Side chains at the interface of a minibinder and prefoldin subunit 3

A lone tryptophan, set on a strand, was the most distinctive residue of the binding site on prefoldin subunit 3. The site also took in long helices bearing both hydrophobic and charged side chains, and the design made against it was a minibinder of 63 residues. Nothing was measured in a laboratory: every structure and every outcome was computed.

Target sequence: MKQPGNETADIVLKKLDEQYQKYKFMELNLAQKKRRLKGQIPEIKQTLEILKYMQKKKESTSSLETRFLLADNLYCKASVPPTDKVCLWLGANVMLEYDIDEAQALLEKNLSTATKNLDSLEEDLDFLRDQFTTTEVNMARVYNWDVKRRNKDDSTKTKA

Starting binder: GESPEERLERIMRSIMYDIERGLDDPYANEENREYQEIIIPVKSEAAPPGEQAYLVLRTQIKQ

The two are predicted to dock like this:
Amino acid sequence: MKQPGNETADIVLKKLDEQYQKYKFMELNLAQKKRRLKGQIPEIKQTLEILKYMQKKKESTSSLETRFLLADNLYCKASVPPTDKVCLWLGANVMLEYDIDEAQALLEKNLSTATKNLDSLEEDLDFLRDQFTTTEVNMARVYNWDVKRRNKDDSTKTKA
Amino acid sequence: GESPEERLERIMRSIMYDIERGLDDPYANEENREYQEIIIPVKSEAAPPGEQAYLVLRTQIKQ
């Protein structure tokens, strides 16, 4: 047996649940994107530091000797000459050679863009979290209203 | 101005576009990479004669 208030609460709760699931989906996707951006920004900064070092070293005529581990207890020597070119990934399996100055300019632009995109993403996340929280609170309010209504109705019936 | 409903639609459209195209990297030149590579020509005694050795520097951030 359906009551008008019970049927109305069910309809409202279903609509709110649909909104809740939509906002949750959106929030999870943007939070994942935020985590990727936050991981990439330090990487770009580190790459810029390496390029700055290489630029300073470019002015020197001396080569840098380094050792790297190939296997257990097996090291290989490498001589890093002063260099003025590097290769960078552009995405989609494209790698291009750049002068160090060009690489720095490109990565500085990418860092600026990534930082700007992170700021915009954080604003949209805050907005979604407000929508998500508001919907969650409204679901609880409607549910509690309906529970109180049903308990009041039951206590006034002649069933006992 | 952008209403709350218009903002939600824009955000959802952006998410669905990224999913459909497999674009999950927000910056243009380094999309979908978890690391940066710098490739530097070097001299190495391990390199065969007449071949150019390269040092690949990867900056990988563990999540």
């Amino acid at each position: 047996m359906k009551q008008p208030g019970n049927e109305t609460a069910d309809i409202v709760l279903k609509k709110l649940d649909e909104q809740y699931q939509k906002y949750k989906f959106m929030e999870l996707n943007l939070a994942q994107k935020k985590r990727r951006l936050k991981g990439q920004i330090p990487e770009i900064k580190q790459t810029l530091e390496i390029l700055k070092y290489m630029q300073k070293k470019k002015e020197s005529t001396s080569s840098l000797e380094t050792r790297f581990l190939l296997a257990d207890n097996l090291y290989c020597k490498a001589s890093v000459p002063p260099t003025d070119k590097v290769c960078l990934w552009l995405g989609a399996n494209v790698m291009l050679e750049y002068d160090i100055d060009e690489a720095q300019a490109l990565l500085e632009k990418n860092l600026s863009t990534a930082t700007k995109n992170l700021d915009s993403l954080e604003e949209d996340l805050d907005f979604l979290r407000d929508q998500f929280t508001t919907t969650e609170v409204n679901m609880a309010r409607v549910y509690n209203w309906d529970v109180k209504r049903r308990n009041k109705d039951d206590s006034t019936k002649t069933k006992a | 101005g952008e209403s709350p409903e218009e903002r939600l639609e824009r955000i959802m459209r952006s998410i669905m576009y990224d999913i459909e195209r497999g674009l999950d990297d927000p910056y243009a030149n380094e999309e979908n990479r978890e690391y940066q590579e710098i490739i530097i020509p070097v001299k190495s005694e391990a390199a065969p004669p007449g071949e150019q050795a390269y040092l690949v520097l990867r900056t990988q951030i563990k999540q």

The binder's first helix laid Leu8, Ile11, Met12 and Ile15 against a target patch that included Phe25, Met26, Leu30 and Phe127. Its first strand ran beside the target's Cys87 and Trp89. Each step made substitutions in the working design, the best binder up to that point, and was compared with it.

The first step, I15S/E37L, gave a poorer predicted binder. The binder's Ile15 had nestled among target Phe25, Met26, Asn29 and Leu30, and its Glu37 had rested on target Trp89. Small, polar serine would plausibly leave the helical patch uncovered, but the variant could not be placed reliably, and either substitution could have been responsible.

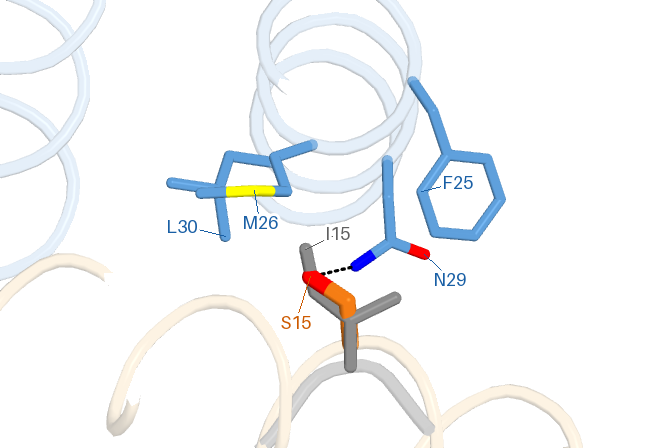
I15S is shown with target Phe25, Met26, Asn29 and Leu30, the old side chain in gray, the new in orange and the target residues in blue. Each close-up shows one of several predicted models, with close polar atoms joined by dashes; only those that persist from model to model count as bonds in the text.

M12F/D25L was predicted to diminish binding. The binder's Met12 had touched target Lys22, Phe25 and Met26, while its loop residue Asp25 had no regular partner. A rigid ring may fit less well than flexible methionine, although no dependable complex emerged to support that idea.

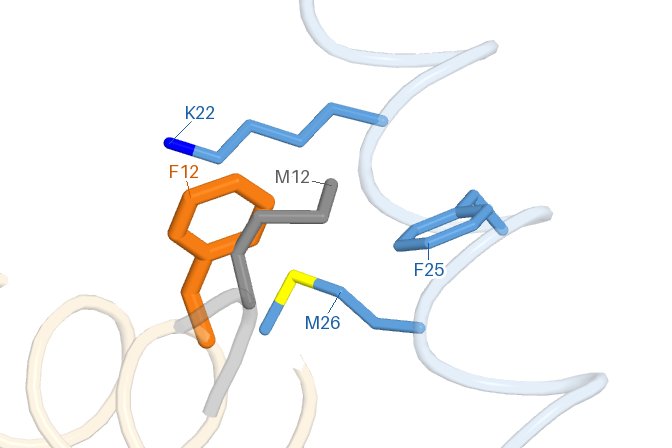
M12F is shown with target Lys22, Phe25 and Met26.

D18M/P26I was computed to be unfavorable. On the binder's helix, Asp18 had formed a salt bridge with target Lys33, which neutral methionine cannot make. The binder's Pro26 had no lasting contact but may have shaped its loop. The variant's position was uncertain, leaving both explanations open.

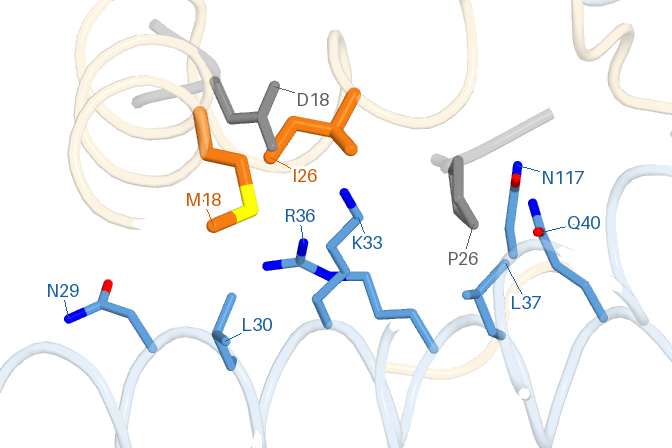
D18M and P26I are shown with target residues including Lys33, Arg36, Leu37 and Gln40.

I39M/S44L left predicted binding about the same. The binder's Met39 touched target Met95, as isoleucine had, and made a backbone hydrogen bond with Cys87. In the following loop, Leu44 exchanged serine's hydrogen bond to the target's Lys77 backbone for packing against Phe68 and Ala78. The binder shifted and its Val42 and Thr59 lost contacts, so gains and losses may have cancelled.

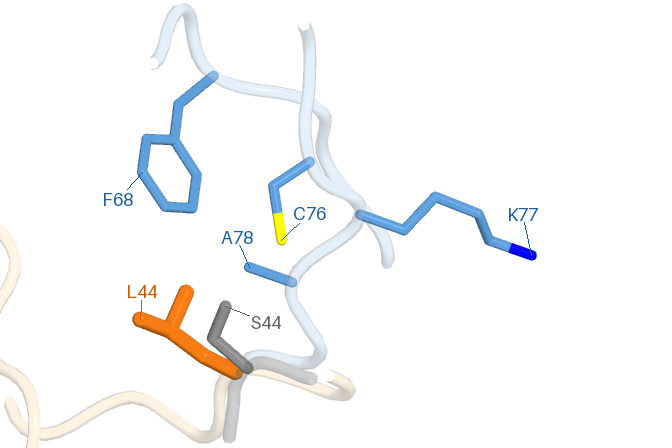
S44L is shown with target Phe68, Cys76, Lys77 and Ala78.

K43E/T59S was computed to be roughly neutral. The binder's Lys43 had paired backbones with target Ser79, whereas Glu43, in a shifted complex, hydrogen bonded to target Asn117. On the second strand, Ser59 gave up threonine's contacts with target Gln46 and Thr47. The binder's Leu57 now met Thr47, perhaps in compensation.

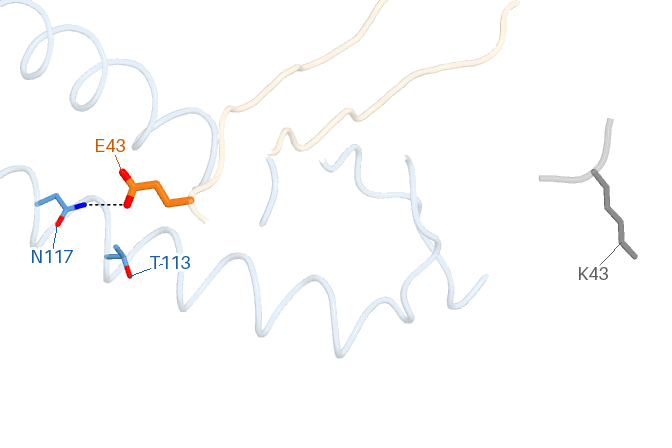
K43E is shown with target Thr113 and Asn117, with the old binder overlaid on the new pose.

R7P/D18Y made a far poorer predicted binder, with no trustworthy placement. The binder's Arg7 had engaged the target through a salt bridge to Asp124, a hydrogen bond to the Glu123 backbone and packing against Phe127. Proline lacks that charge and reach and can distort a helix, while tyrosine removed the charge facing target Lys33. Both may have contributed.

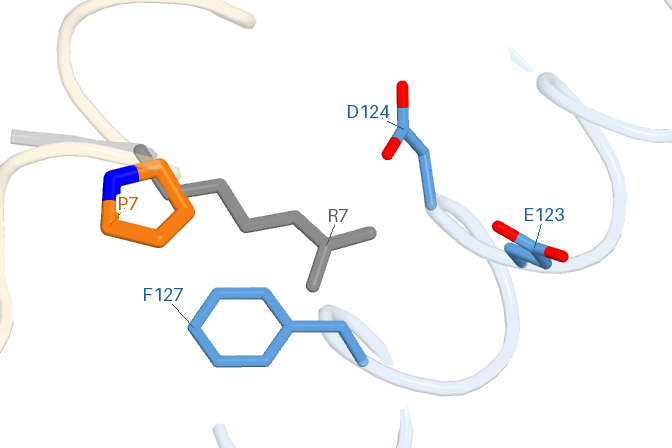
R7P is shown with target Glu123, Asp124 and Phe127.

L8Y/I11Y was predicted to diminish binding sharply. The binder's Leu8 had lain against target Tyr23, Met26 and Phe127, and its Ile11 had been enclosed by target Met26, Leu30, Asp124, Phe127 and Leu128. Such an enclosure probably had little room for tyrosine, though the variant's arrangement was too uncertain to confirm a clash.

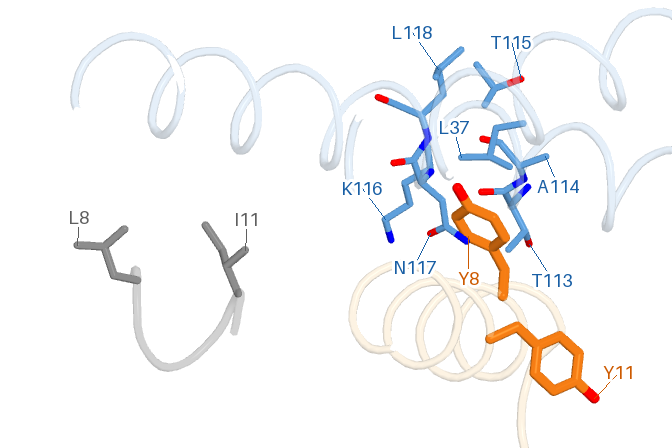
I11Y and L8Y, overlaid on the earlier design's pose, are shown with target Leu37 and Thr113 through Leu118.

L8Y/N29Y made little difference to predicted binding. The binder's Tyr8 kept target Tyr23 and Met26 but lost Phe127, and its Tyr29 reached target Arg36 from a previously unengaged loop position. This pointed to I11Y as the likelier culprit in the preceding step, although Tyr29 might have masked a cost of Tyr8. The starting sequence remained the working design.

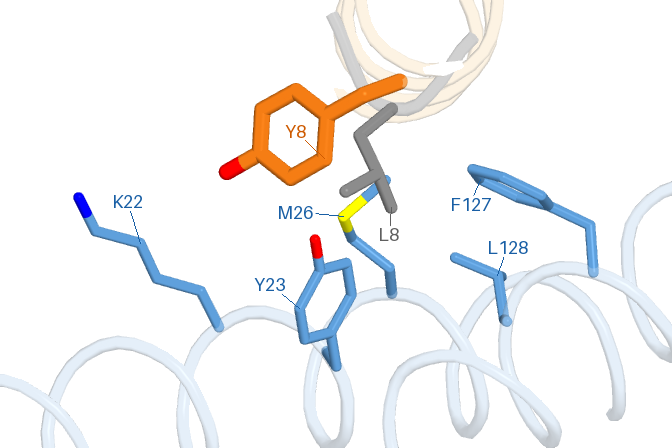
L8Y is shown with target Lys22, Tyr23, Met26, Phe127 and Leu128.

I39Y/Q60P was predicted to boost binding and became the working design. The binder's Tyr39 retained isoleucine's partners, target Cys87 and Met95, while adding contact with Trp89 and a backbone hydrogen bond to Cys87. On the second strand, where Gln60 had no consistent partner, Pro60 settled against target Gln40, Glu43 and Ile44. A broad aromatic ring plausibly suited the target's strands and compact proline its helix, but their contributions were not separated.

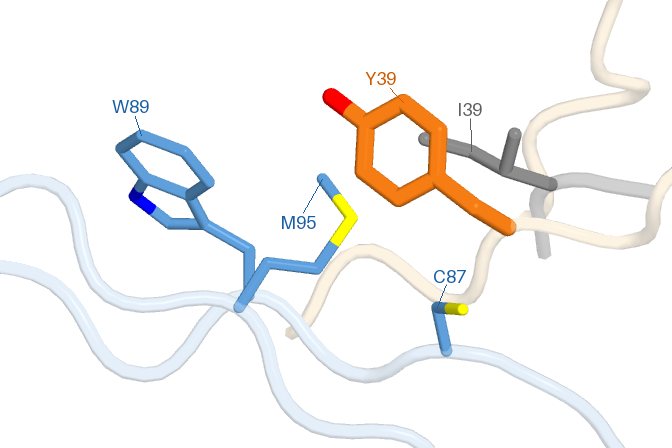
I39Y is shown with target Cys87, Trp89 and Met95.

I19D was computed to be strongly unfavorable. The binder's helical Ile19 had only grazed target Phe25 and Asn29, so its contacts did not explain so large a loss, and the variant had no reliable placement. A charge beside the hydrophobic face may have been costly, or aspartate may have destabilized the binder's fold.

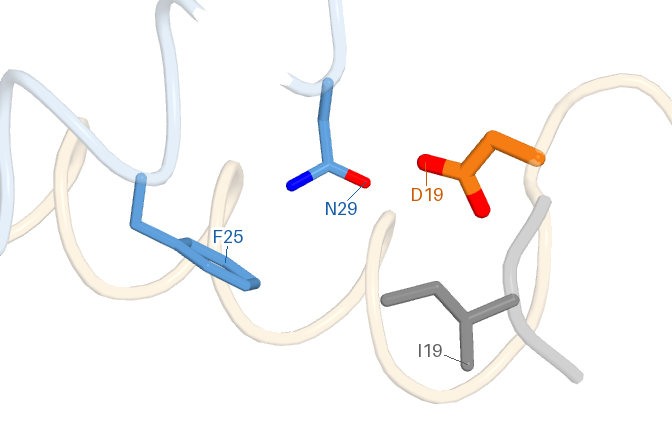
I19D, overlaid on the earlier design's pose, is shown with target Phe25 and Asn29.

With P4Y, predicted binding was essentially unchanged. Near the start of the binder's helix, Tyr4 preserved proline's contact with target Phe127 and added a hydrogen bond to Tyr23, while the binder's Ser44 lost its bond to target Lys77. A new hydrogen bond thus brought no clear net benefit, and the substitution was not kept.

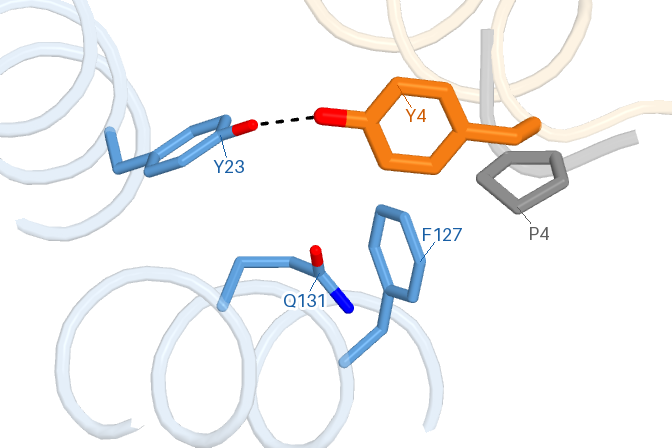
P4Y is shown with target Tyr23, Phe127 and Gln131.

L8F/E37H produced a poorer predicted binder and was set aside. The binder's Phe8 kept leucine's partners and also reached target Leu128 and Gln131, while His37 maintained glutamate's backbone hydrogen bond with target Trp89. Farther away, the binder's Thr59 and Lys62 lost their respective interactions with target Thr47 and Thr113. The local contacts did not account for the decline.

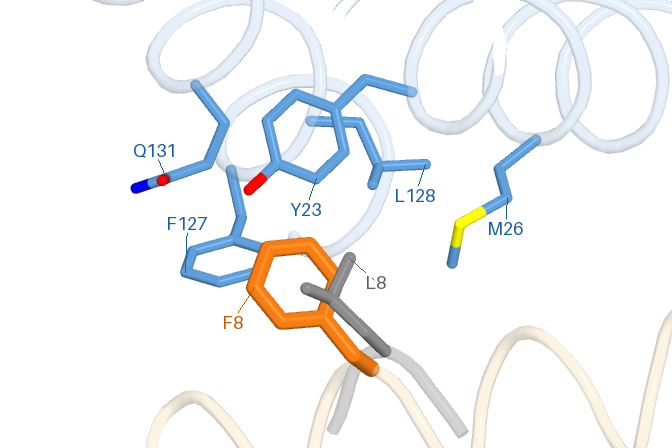
L8F is shown with target Tyr23, Met26, Phe127, Leu128 and Gln131.

R33Y/K62I was computed to be favorable and was carried forward. The binder's Arg33 by then had no stable partner, whereas Tyr33 lay against target Arg36, plausibly a better neighbor for a ring than for another positive charge. Near the binder's end, Lys62 had touched only target Thr113. Ile62 fitted against target Leu37, Gln40, Ile44, Asn110 and Ala114, a partly hydrophobic surface, and the backbones of binder Pro60 and Ile62 bonded to Asn110. The binder's Asp18 also gained a salt bridge with target Arg36. The credit belonged to the two substitutions as a pair.

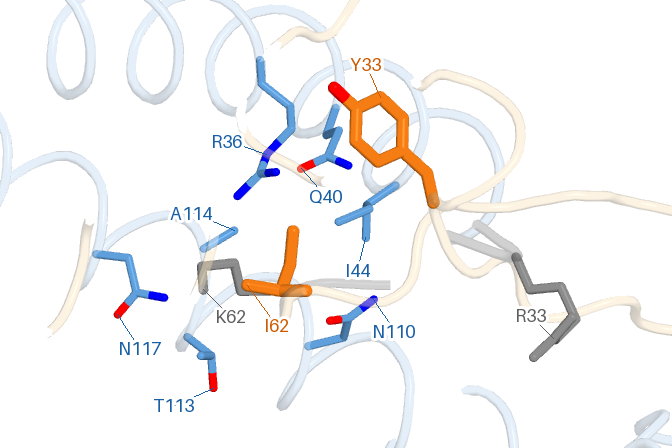
K62I and R33Y are shown with target residues including Arg36, Gln40, Ile44, Asn110 and Ala114.

D25G yielded a better predicted binder and joined the working design. The binder's Asp25 had merely brushed target Gln32, but Gly25 hydrogen bonded to it through the backbone, and neighboring Asp24 came to rest on target Gln32 and Lys33. Glycine's conformational freedom probably let the loop settle closer, something the leucine tried there earlier would not have offered.

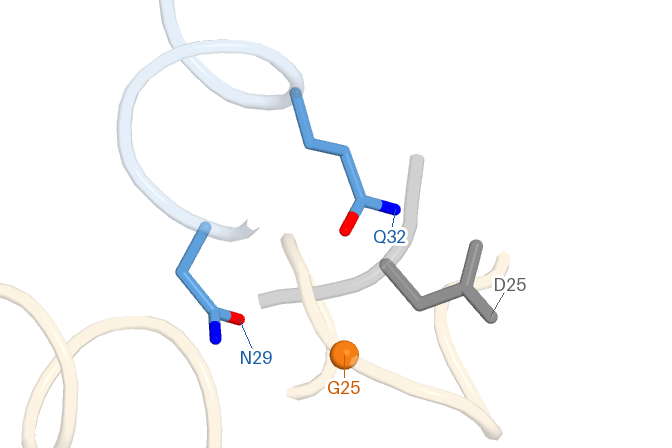
D25G is shown with target Asn29 and Gln32.

K43E/A46D had no appreciable effect on predicted binding and was not retained. This time the binder's Glu43 preserved the backbone hydrogen bond with target Ser79, and its Asp46 leaned on target Cys76, which alanine had scarcely reached. A contact made through the backbone may explain why position 43 tolerated a reversal of charge.

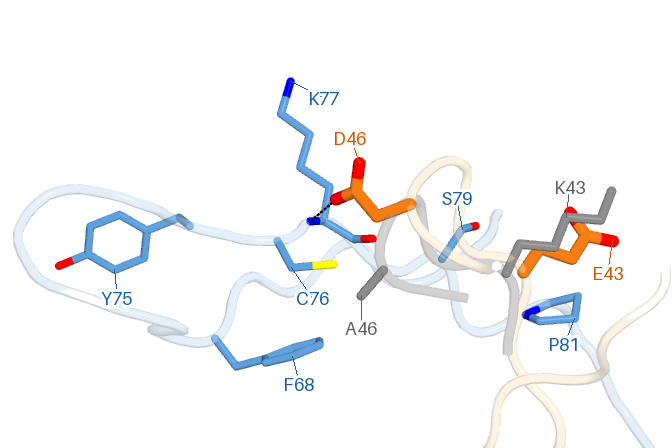
K43E and A46D are shown with target residues including Phe68, Cys76 and Ser79.

D18W/Y33L was predicted to diminish binding greatly and was dropped. The binder's Trp18 still touched target Lys33, but aspartate's salt bridges to Lys33 and Arg36 were gone. Leu33 stayed against target Arg36, as tyrosine had, while the binder's Asp24 lost its own salt bridge to that arginine. Lost charge pairing was the likeliest cause, though Y33L may have shared the blame.

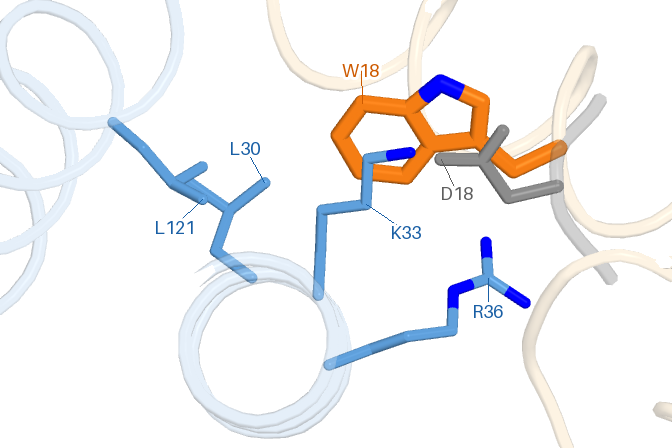
D18W is shown with target Leu30, Lys33, Arg36 and Leu121.

The best design overall carried D25G/R33Y/I39Y/Q60P/K62I. It was a far better predicted binder than the start, and its interface was modelled with confidence.

Final binder: GESPEERLERIMRSIMYDIERGLDGPYANEENYEYQEIYIPVKSEAAPPGEQAYLVLRTPIIQ

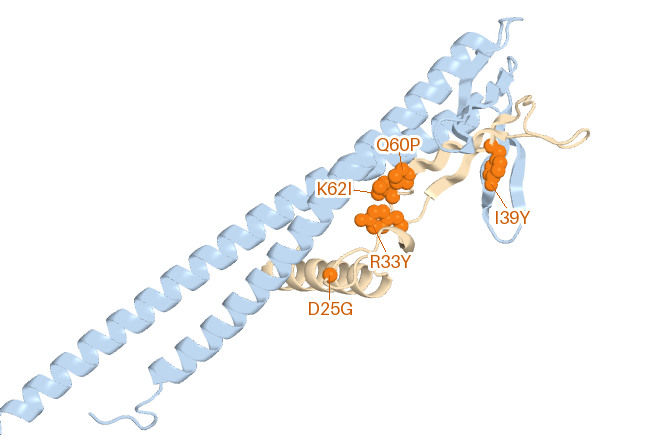
The whole final complex is shown with the target in pale blue, the binder in pale orange and the side chains that differ from the start as orange spheres.

The predictions favored a binder helix with aliphatic side chains, Leu8, Ile11, Met12 and Ile15, against the target patch around Phe25, Met26 and Phe127, with Ile19 at its edge. They favored complementary charges on either side: binder Arg7 and Arg10 for target Asp124, and binder Asp18 and Asp24 near target Lys33 and Arg36. Beyond the helix, they preferred a flexible Gly25 and backbone pairing of binder positions 37 and 39 with target Trp89 and Cys87. Aromatic Tyr39 with compact Pro60, and aromatic Tyr33 with hydrophobic Ile62, were favored as pairs, while binder positions 4, 43, 44 and 46 appeared tolerant.

The clearest thing to avoid in the binder, according to the predictions, was aspartate at position 19. On the less direct evidence of paired substitutions, they also disfavored proline at 7, aromatic rings at 11 or 12, serine at 15, leucine or histidine at 37, and loss of the negative charge at 18.